# Designing a minibinder for a DUF413 protein

A cysteine in a surface loop marks this site on a DUF413 domain-containing protein from an unclassified Psychrosphaera. Around it lie an isoleucine, a proline and helices bearing both charged and nonpolar side chains.

Target sequence, possibly one domain of the protein: MINDIRKQRTRFYDDLNFPEGFRRCGLFTVLEAEFLTQNGQLLKALAECAIEPILDEEREFVDAIVNGATSTQLSVKVWRKYQLAIEHRRAKRFFMSAHCGNGQIAINT

Starting binder, 84 residues: SDPELDRVVERVMRSRRLRALIREWRREGASEMEVLWRANFEGMKAVRRIIESGKVSRRMREIPAEELVRAVRRGLERLLRELQ

Structure prediction before any mutation:
């Protein structure tokens, strides 16, 4: 069954935004990258409100990420770094694509 | 802000079910933070159901989950103030 997300059997990857992986992107310590890989599916589900938090750490994570509460929890720190990084990398890809498209479009269509 | 998303969120916030749940949780003594995360969970379920129902534009299925969560949270901030 696939409903056992808390066993963390499914590793978390983001090949579009991190083709080099989390450990080699320069944003995460080795421990943070491993934590994100091991737990990222759970964190994503919680952040999207797709599952209900049942542990105190999960409730603190949801309060911080979804509701803006202050937290020093590792999961919150790592997930915020991840979110900021993917927003930046998505914007960078858009900028690079728009430059190619701008050359074609702006020139004289 | 996306007007169609705003309308979906408003529909959820006006629902009798969600309002009744919030009142019940408060009567049971839940903290306002607990009320908020429970309401986020129920609000997101309702919004996703409407989006998947086919009664809205198909592009709504492409809206990032983070954007949905933010829209639901904004609606809930108003609703929770309205309900005290």
């Amino acid at each position: 069954m696939i409903n056992d997300i808390r066993k963390q059997r499914t590793r978390f990857y983001d090949d579009l935004n991190f083709p080099e992986g989390f450990r080699r992107c320069g944003l995460f310590t080795v421990l943070e990258a491993e934590f994100l890989t091991q737990n990222g599916q759970l964190l994503k589900a919680l952040a999207e409100c797709a599952i209900e938090p049942i542990l105190d750490e999960e409730r603190e994570f949801v309060d911080a990420i979804v509701n803006g509460a202050t937290s020093t929890q590792l999961s919150v720190k790592v997930w915020r770094k991840y979110q900021l990084a993917i927003e930046h990398r998505r914007a960078k890809r858009f900028f690079m694509s728009a430059h190619c498209g701008n050359g074609q479009i702006a020139i004289n269509t | 802000s996306d007007p169609e998303l705003d309308r979906v969120v408003e529909r959820v916030m006006r629902s009798r079910r969600l309002r009744a749940l919030i009142r019940e949780w408060r009567r049971e003594g839940a903290s306002e933070m607990e009320v908020l995360w429970r309401a986020n969970f129920e609000g997101m379920k309702a919004v996703r159901r409407i989006i998947e129902s086919g009664k809205v534009s198909r592009r709504m299925r492409e809206i990032p989950a983070e954007e949905l969560v933010r829209a639901v949270r904004r609606g809930l901030e108003r609703l929770l103030r309205e309900l005290q």

The binder meets the site with helices 3 and 5. All structures and effects on binding here are computed, and none is measured. Each mutant carries one swap and is compared with the template, the best design up to that point.

## 1. What does E66P do in helix 5?

The binder's E66 only grazes the target's R90.

Result: The swap is predicted to be damaging, and the complex can no longer be modelled with confidence. With so little contact to lose, the likely cause is the backbone: proline lacks an amide hydrogen and may distort the helix.

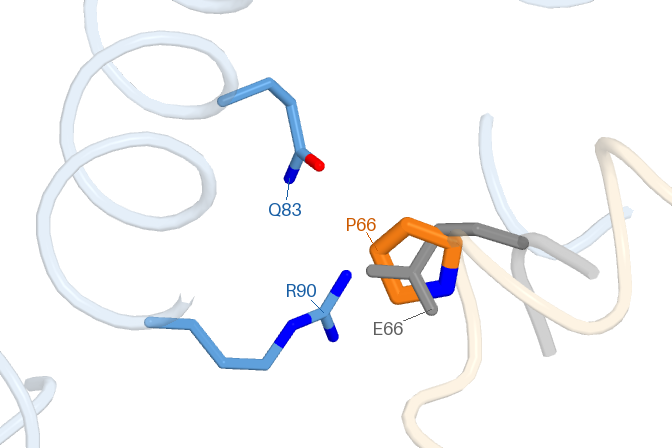
E66P is shown with target Q83 and R90, the old side chain in gray, the new one in orange and target residues in blue. Each close-up shows one of several predicted models, with close polar atoms joined by dashes; the discussion ignores those that don't recur across predictions.

## 2. How does R73P fare?

Further along helix 5, the binder's R73 lies against target N67 and hydrogen-bonds to its backbone.

Result: Affinity is expected to fall, and no dependable binding position emerges. Proline cannot supply arginine's hydrogen bond and may also kink the helix.

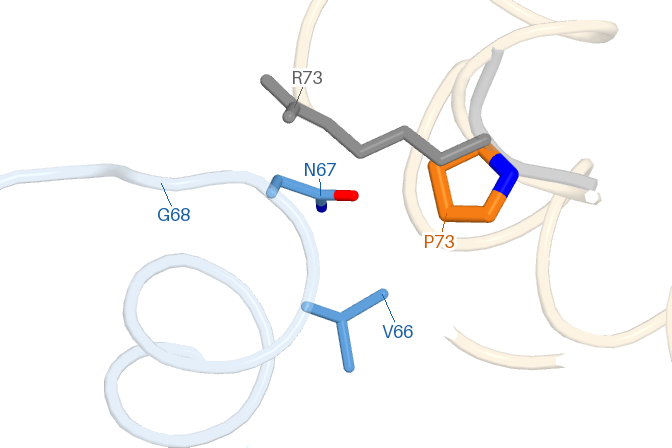
R73P is laid onto the template's pose, with target V66, N67 and G68.

## 3. What happens with M44Y?

The binder's M44, in helix 3, rests on the target's loop cysteine, C49.

Result: Tyrosine is predicted to be damaging here, leaving the binder's placement uncertain. Flexible methionine can mould itself to the loop, whereas a broad, rigid ring probably fits less well.

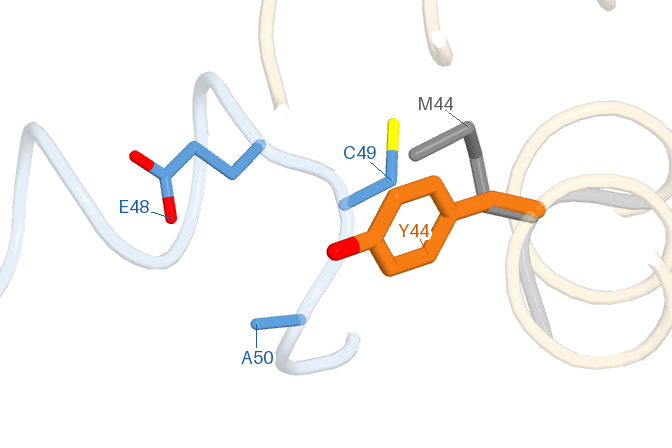
M44Y is superimposed on the template's pose beside target E48, C49 and A50.

## 4. What is the effect of A65V?

Near the start of helix 5, the binder's A65 sits against target E48.

Result: This swap is expected to reduce affinity, and it yields no trustworthy arrangement of the two chains. Valine branches right next to the backbone, which is less favorable in a helix and may be awkward so close to E48.

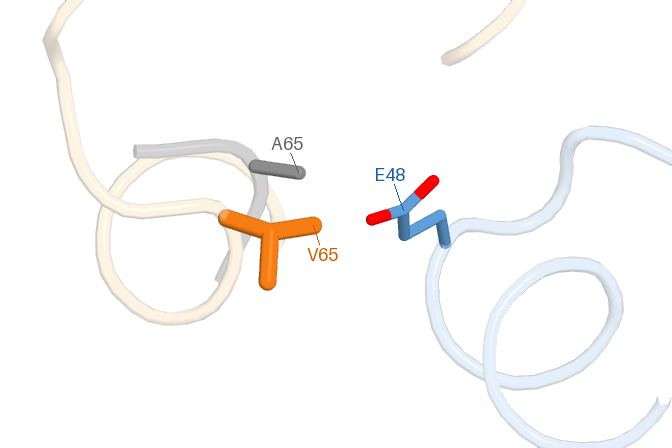
A65V appears next to target E48.

## 5. How does the interface respond to R48Y?

From helix 3, the binder's R48 hydrogen-bonds to the backbone of target E48 and C49.

Result: The prediction is that R48Y is damaging, with the binding mode left unresolved. Arginine's guanidinium group can donate to neighboring backbone carbonyls at once, which a tyrosine hydroxyl probably cannot reproduce.

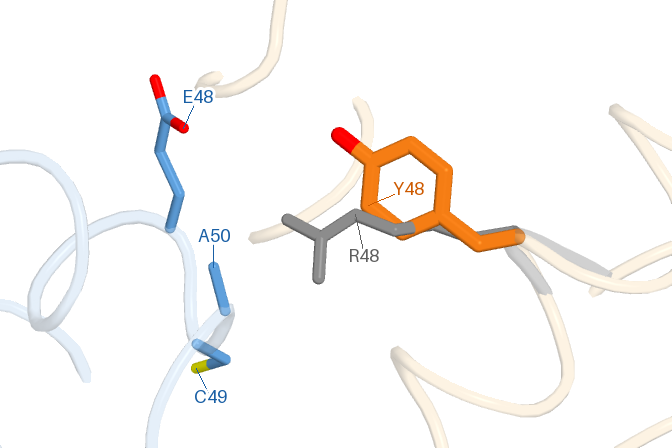
R48Y is placed on the template's pose near target E48, C49 and A50.

## 6. What comes of W37R?

The binder's W37, in helix 3, spreads its ring over target E52, P53 and R59.

Result: W37R is expected to enhance affinity greatly, and this mutant becomes the template. R37 keeps contact with P53 and R59, leaves E52, reaches V62 and forms a salt bridge with target D63. Elsewhere, the binder's R73 stops leaning on target N67 in this model.

Arginine seems to suit this mixed surface because its hydrocarbon stem can cover nonpolar groups while its tip pairs with an acid. That apparently outweighs having the like charge of R59 close by.

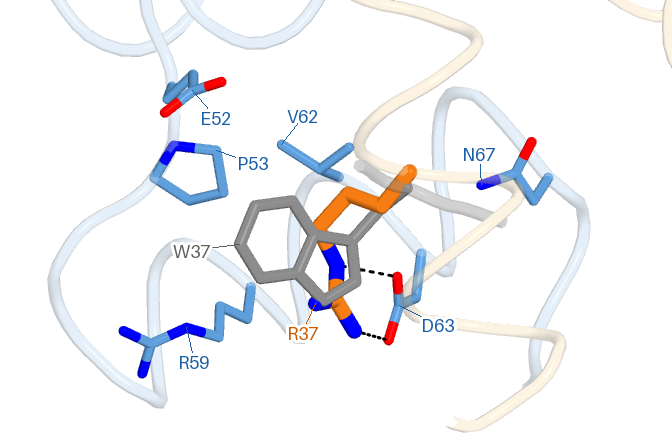
W37R is shown among target E52, P53, R59, V62, D63 and N67.

## 7. What does N40M change?

One helical turn away, the binder's N40 touches target V66 and hydrogen-bonds to target N67.

Result: Methionine is predicted to be advantageous, so the template now carries W37R/N40M. M40 gives up the hydrogen bond but lies against both C49 and V66 of the target, while the binder's V69 loses its contact with V66. A flexible, nonpolar chain probably matches this hydrophobic patch better than an amide does.

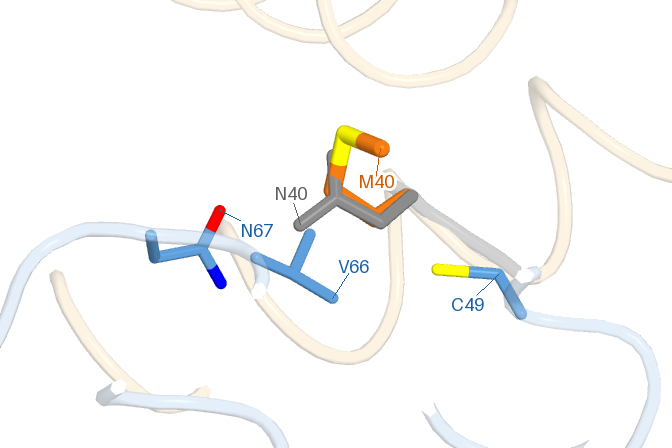
N40M is drawn with target C49, V66 and N67.

## 8. How does R73E compare with the template?

In the current template, the binder's R73 again lies against target N67, and its hydrogen bond goes to the backbone of target V66.

Result: A large drop in affinity is expected, and the binder has no reliable placement. Glutamate, like proline, cannot donate a side-chain hydrogen bond to a backbone carbonyl. Since glutamate is comfortable in helices, the loss suggests that arginine's own chemistry matters here.

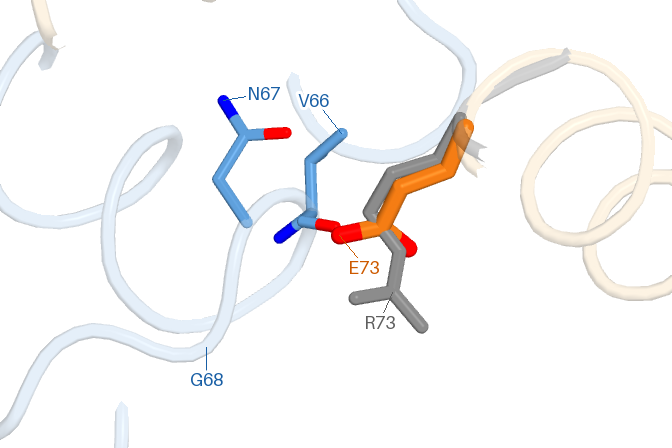
R73E is overlaid on the template's pose with target V66, N67 and G68.

## 9. What follows from E66V?

The binder's E66 now makes only glancing contact with target Q83.

Result: The swap is predicted to be tolerated, with no clear gain, so the template stays. The new valine brushes Q83 just as lightly. The acid appears dispensable, which supports a backbone explanation for proline's effect at this position.

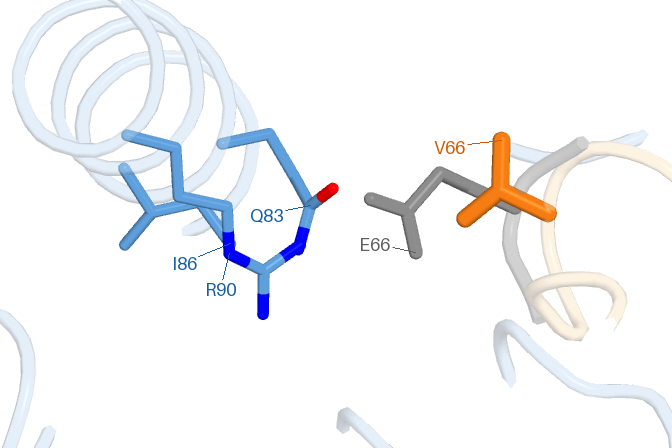
E66V is shown near target Q83, I86 and R90.

## 10. How does M40D fare?

The binder's M40 covers the target's C49 and V66.

Result: Aspartate is predicted to be severely damaging, and the model of the complex becomes unreliable. It is close to the original asparagine in size but carries a charge, which is probably costly to shield from water against these nonpolar residues.

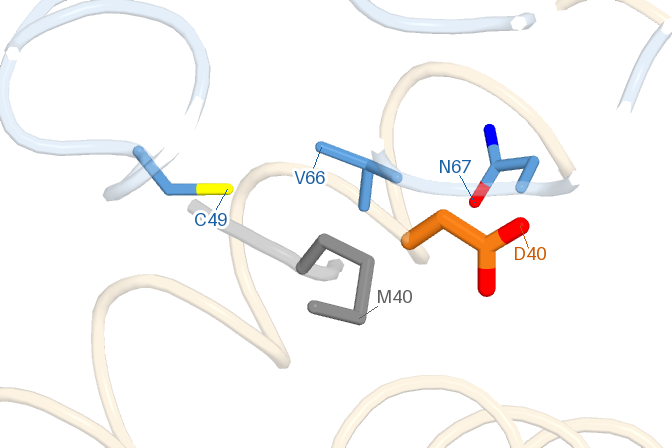
M40D appears with target C49, V66 and N67.

## 11. What happens with F41D?

The ring of the binder's F41, in helix 3, lies along target A50, I51 and E52.

Result: Affinity is expected to fall sharply, and no convincing binding position is found. The swap removes a broad nonpolar surface and brings a negative charge toward E52. Either could be responsible, and this mutant does not separate them.

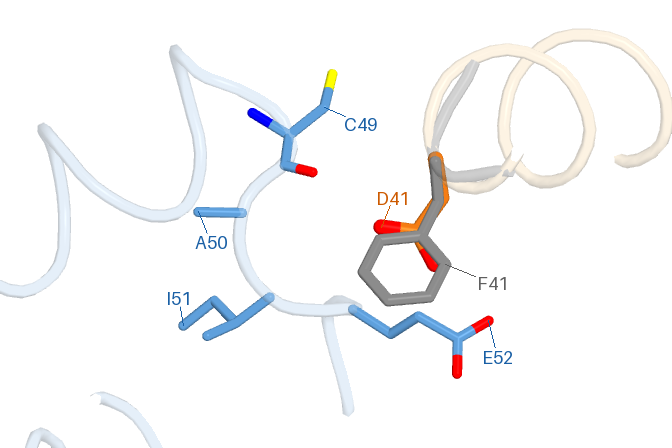
F41D is laid onto the template's pose along target C49, A50, I51 and E52.

## 12. What is the effect of R37S?

The binder's R37 contacts target P53, R59 and V62 and pairs with D63.

Result: R37S is expected to reduce affinity substantially. Serine only skims target P53, V62, D63 and N67. It seems too short to cover the surface as arginine or tryptophan can, and it has no charge for the salt bridge.

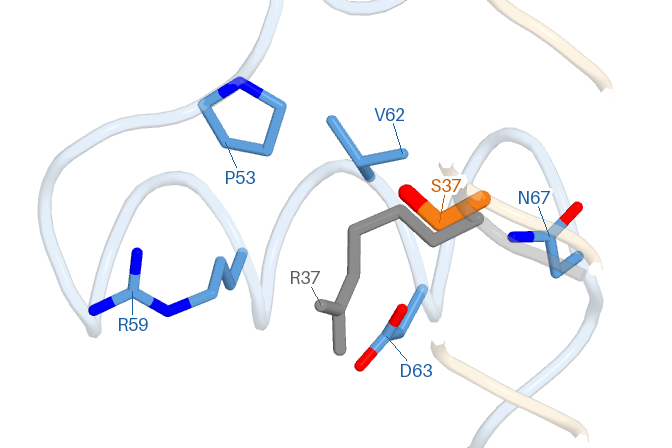
R37S is drawn among target P53, R59, V62, D63 and N67.

## 13. What does P64A do?

The binder's P64 lies in the loop leading into helix 5 and makes no consistent contact with the target.

Result: Alanine is predicted to be tolerated, leaving affinity about the same and the template in place. It makes no lasting contact either, and the loop apparently does not depend on proline's rigidity.

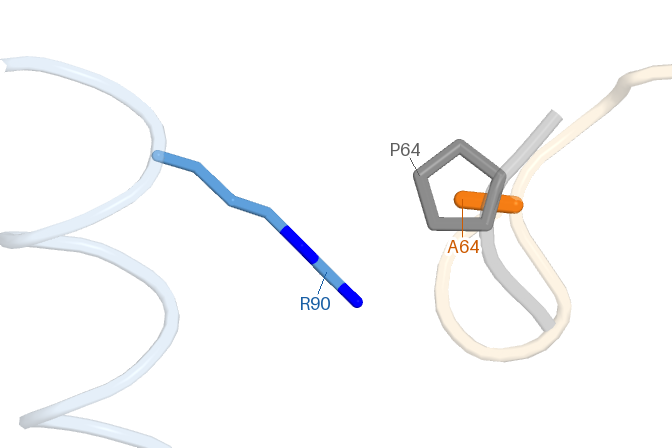
P64A is shown with target R90.

## 14. What about P64E?

This swap puts a longer, acidic side chain in place of the same loop proline, which stays largely clear of the target.

Result: No appreciable change in affinity is expected, and the swap is not kept. E64 does form a salt bridge with target R90. Charge pairs at an interface's edge often add little because water competes for both partners, which may be the case here.

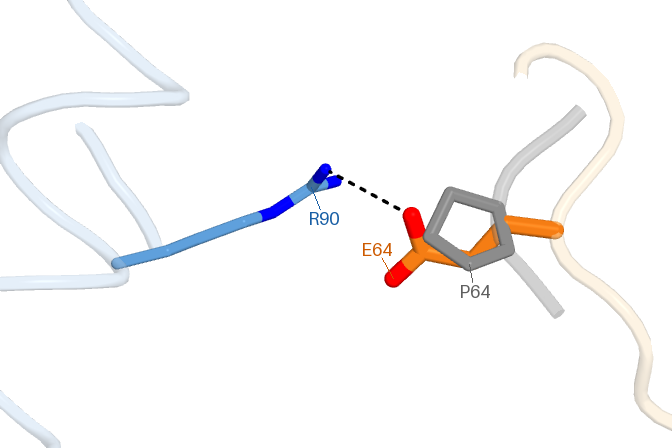
P64E appears alongside target R90.

## 15. How does the interface respond to A65N?

The binder's A65 still rests its methyl group on target E48.

Result: The prediction is that asparagine is tolerated, though it does not displace the template. N65 keeps the contact and adds a hydrogen bond to E48. Size alone therefore seems unlikely to explain valine's effect, and branching or lack of polarity may matter more. Valine was tried on an earlier template, however, so the comparison is imperfect.

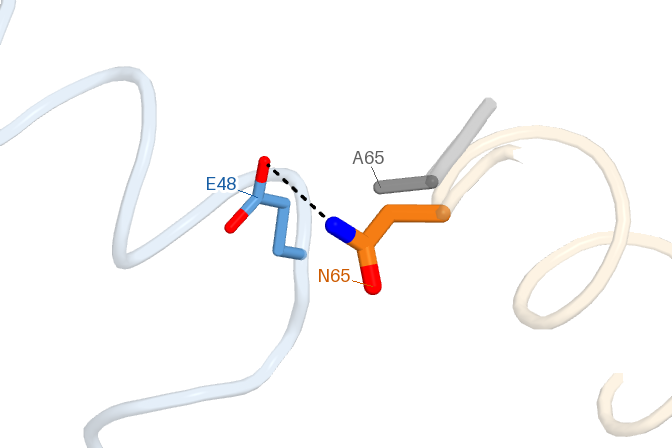
A65N is drawn beside target E48.

## 16. What comes of R37D?

The binder's R37 runs past target P53, R59 and V62, with its positive tip salt-bridged to D63.

Result: Reversing the charge is predicted to be highly damaging, and the binding mode becomes uncertain. Aspartate might in principle pair with R59, but it is short, like serine, and would probably be repelled by D63.

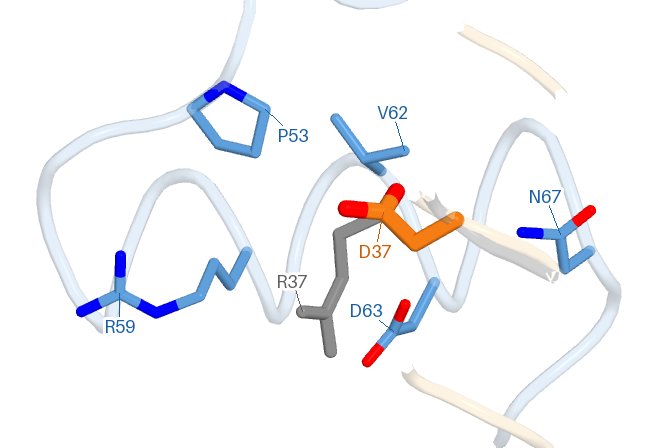
R37D is superimposed on the template's pose with target P53, R59, V62, D63 and N67.

## 17. What does E66W change?

A large aromatic ring replaces the binder's E66, which brushes target Q83.

Result: Tryptophan is predicted to be tolerated without benefit, and the template is unchanged. W66 makes only faint contact with target R90. This position seems too peripheral for extra bulk to help or hinder.

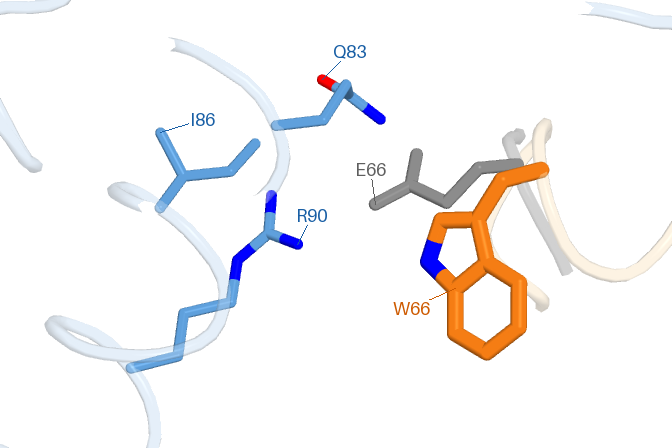
E66W is shown near target Q83, I86 and R90.

## 18. How does M40R compare with the template?

The binder's M40 spans the nonpolar patch formed by target C49 and V66.

Result: Arginine is expected to reduce affinity steeply, and the binder cannot be placed with confidence. It has the length that aspartate lacks, yet both do badly. The patch probably disfavors charge of either sign, while accepting neutral asparagine and preferring methionine.

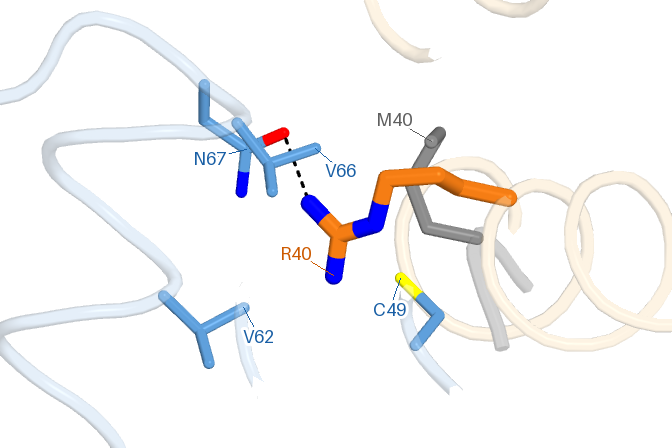
M40R appears among target C49, V62, V66 and N67.

## What does this target want from a binder?

The best design overall is W37R/N40M. It is expected to bind much more strongly than the starting design, and its interface is predicted with confidence.

Final sequence: SDPELDRVVERVMRSRRLRALIREWRREGASEMEVLRRAMFEGMKAVRRIIESGKVSRRMREIPAEELVRAVRRGLERLLRELQ

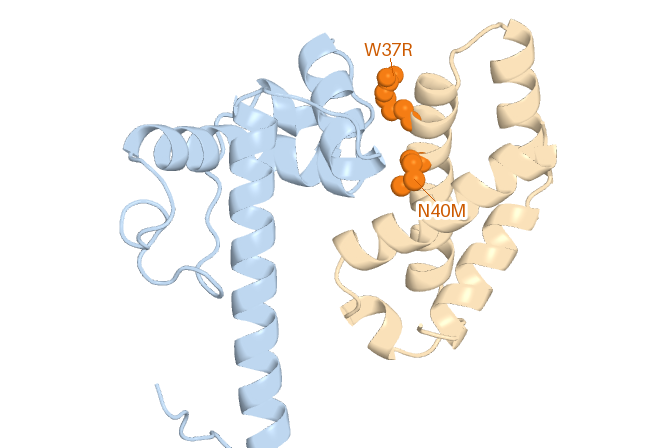
The final complex is shown with the target in pale blue, the binder in pale orange and the side chains changed from the start as orange spheres.

The predictions favor a nonpolar center on binder helix 3: flexible methionines at 40 and 44 against the target's C49, with M40 also covering V66, and phenylalanine at 41 along target A50 to E52.

Around that center, they favor arginines. Binder R37 lies across target P53 and V62 and pairs with D63, while binder R48 and R73 hydrogen-bond to the target's backbone at E48 and C49, and at V66, respectively. Binder M33, L36 and V69 also touch the target, but were never varied.

The edge is more forgiving. Binder position 64 accepts alanine or glutamate, 65 accepts asparagine, and 66 accepts valine or tryptophan, all without predicted gain, even where a salt bridge or hydrogen bond is added.

In the binder, the predictions argue against charge at 40, short side chains at 37, aspartate at 41, glutamate at 73, tyrosine at 44 or 48, valine at 65, and proline at 66 or 73 within helix 5.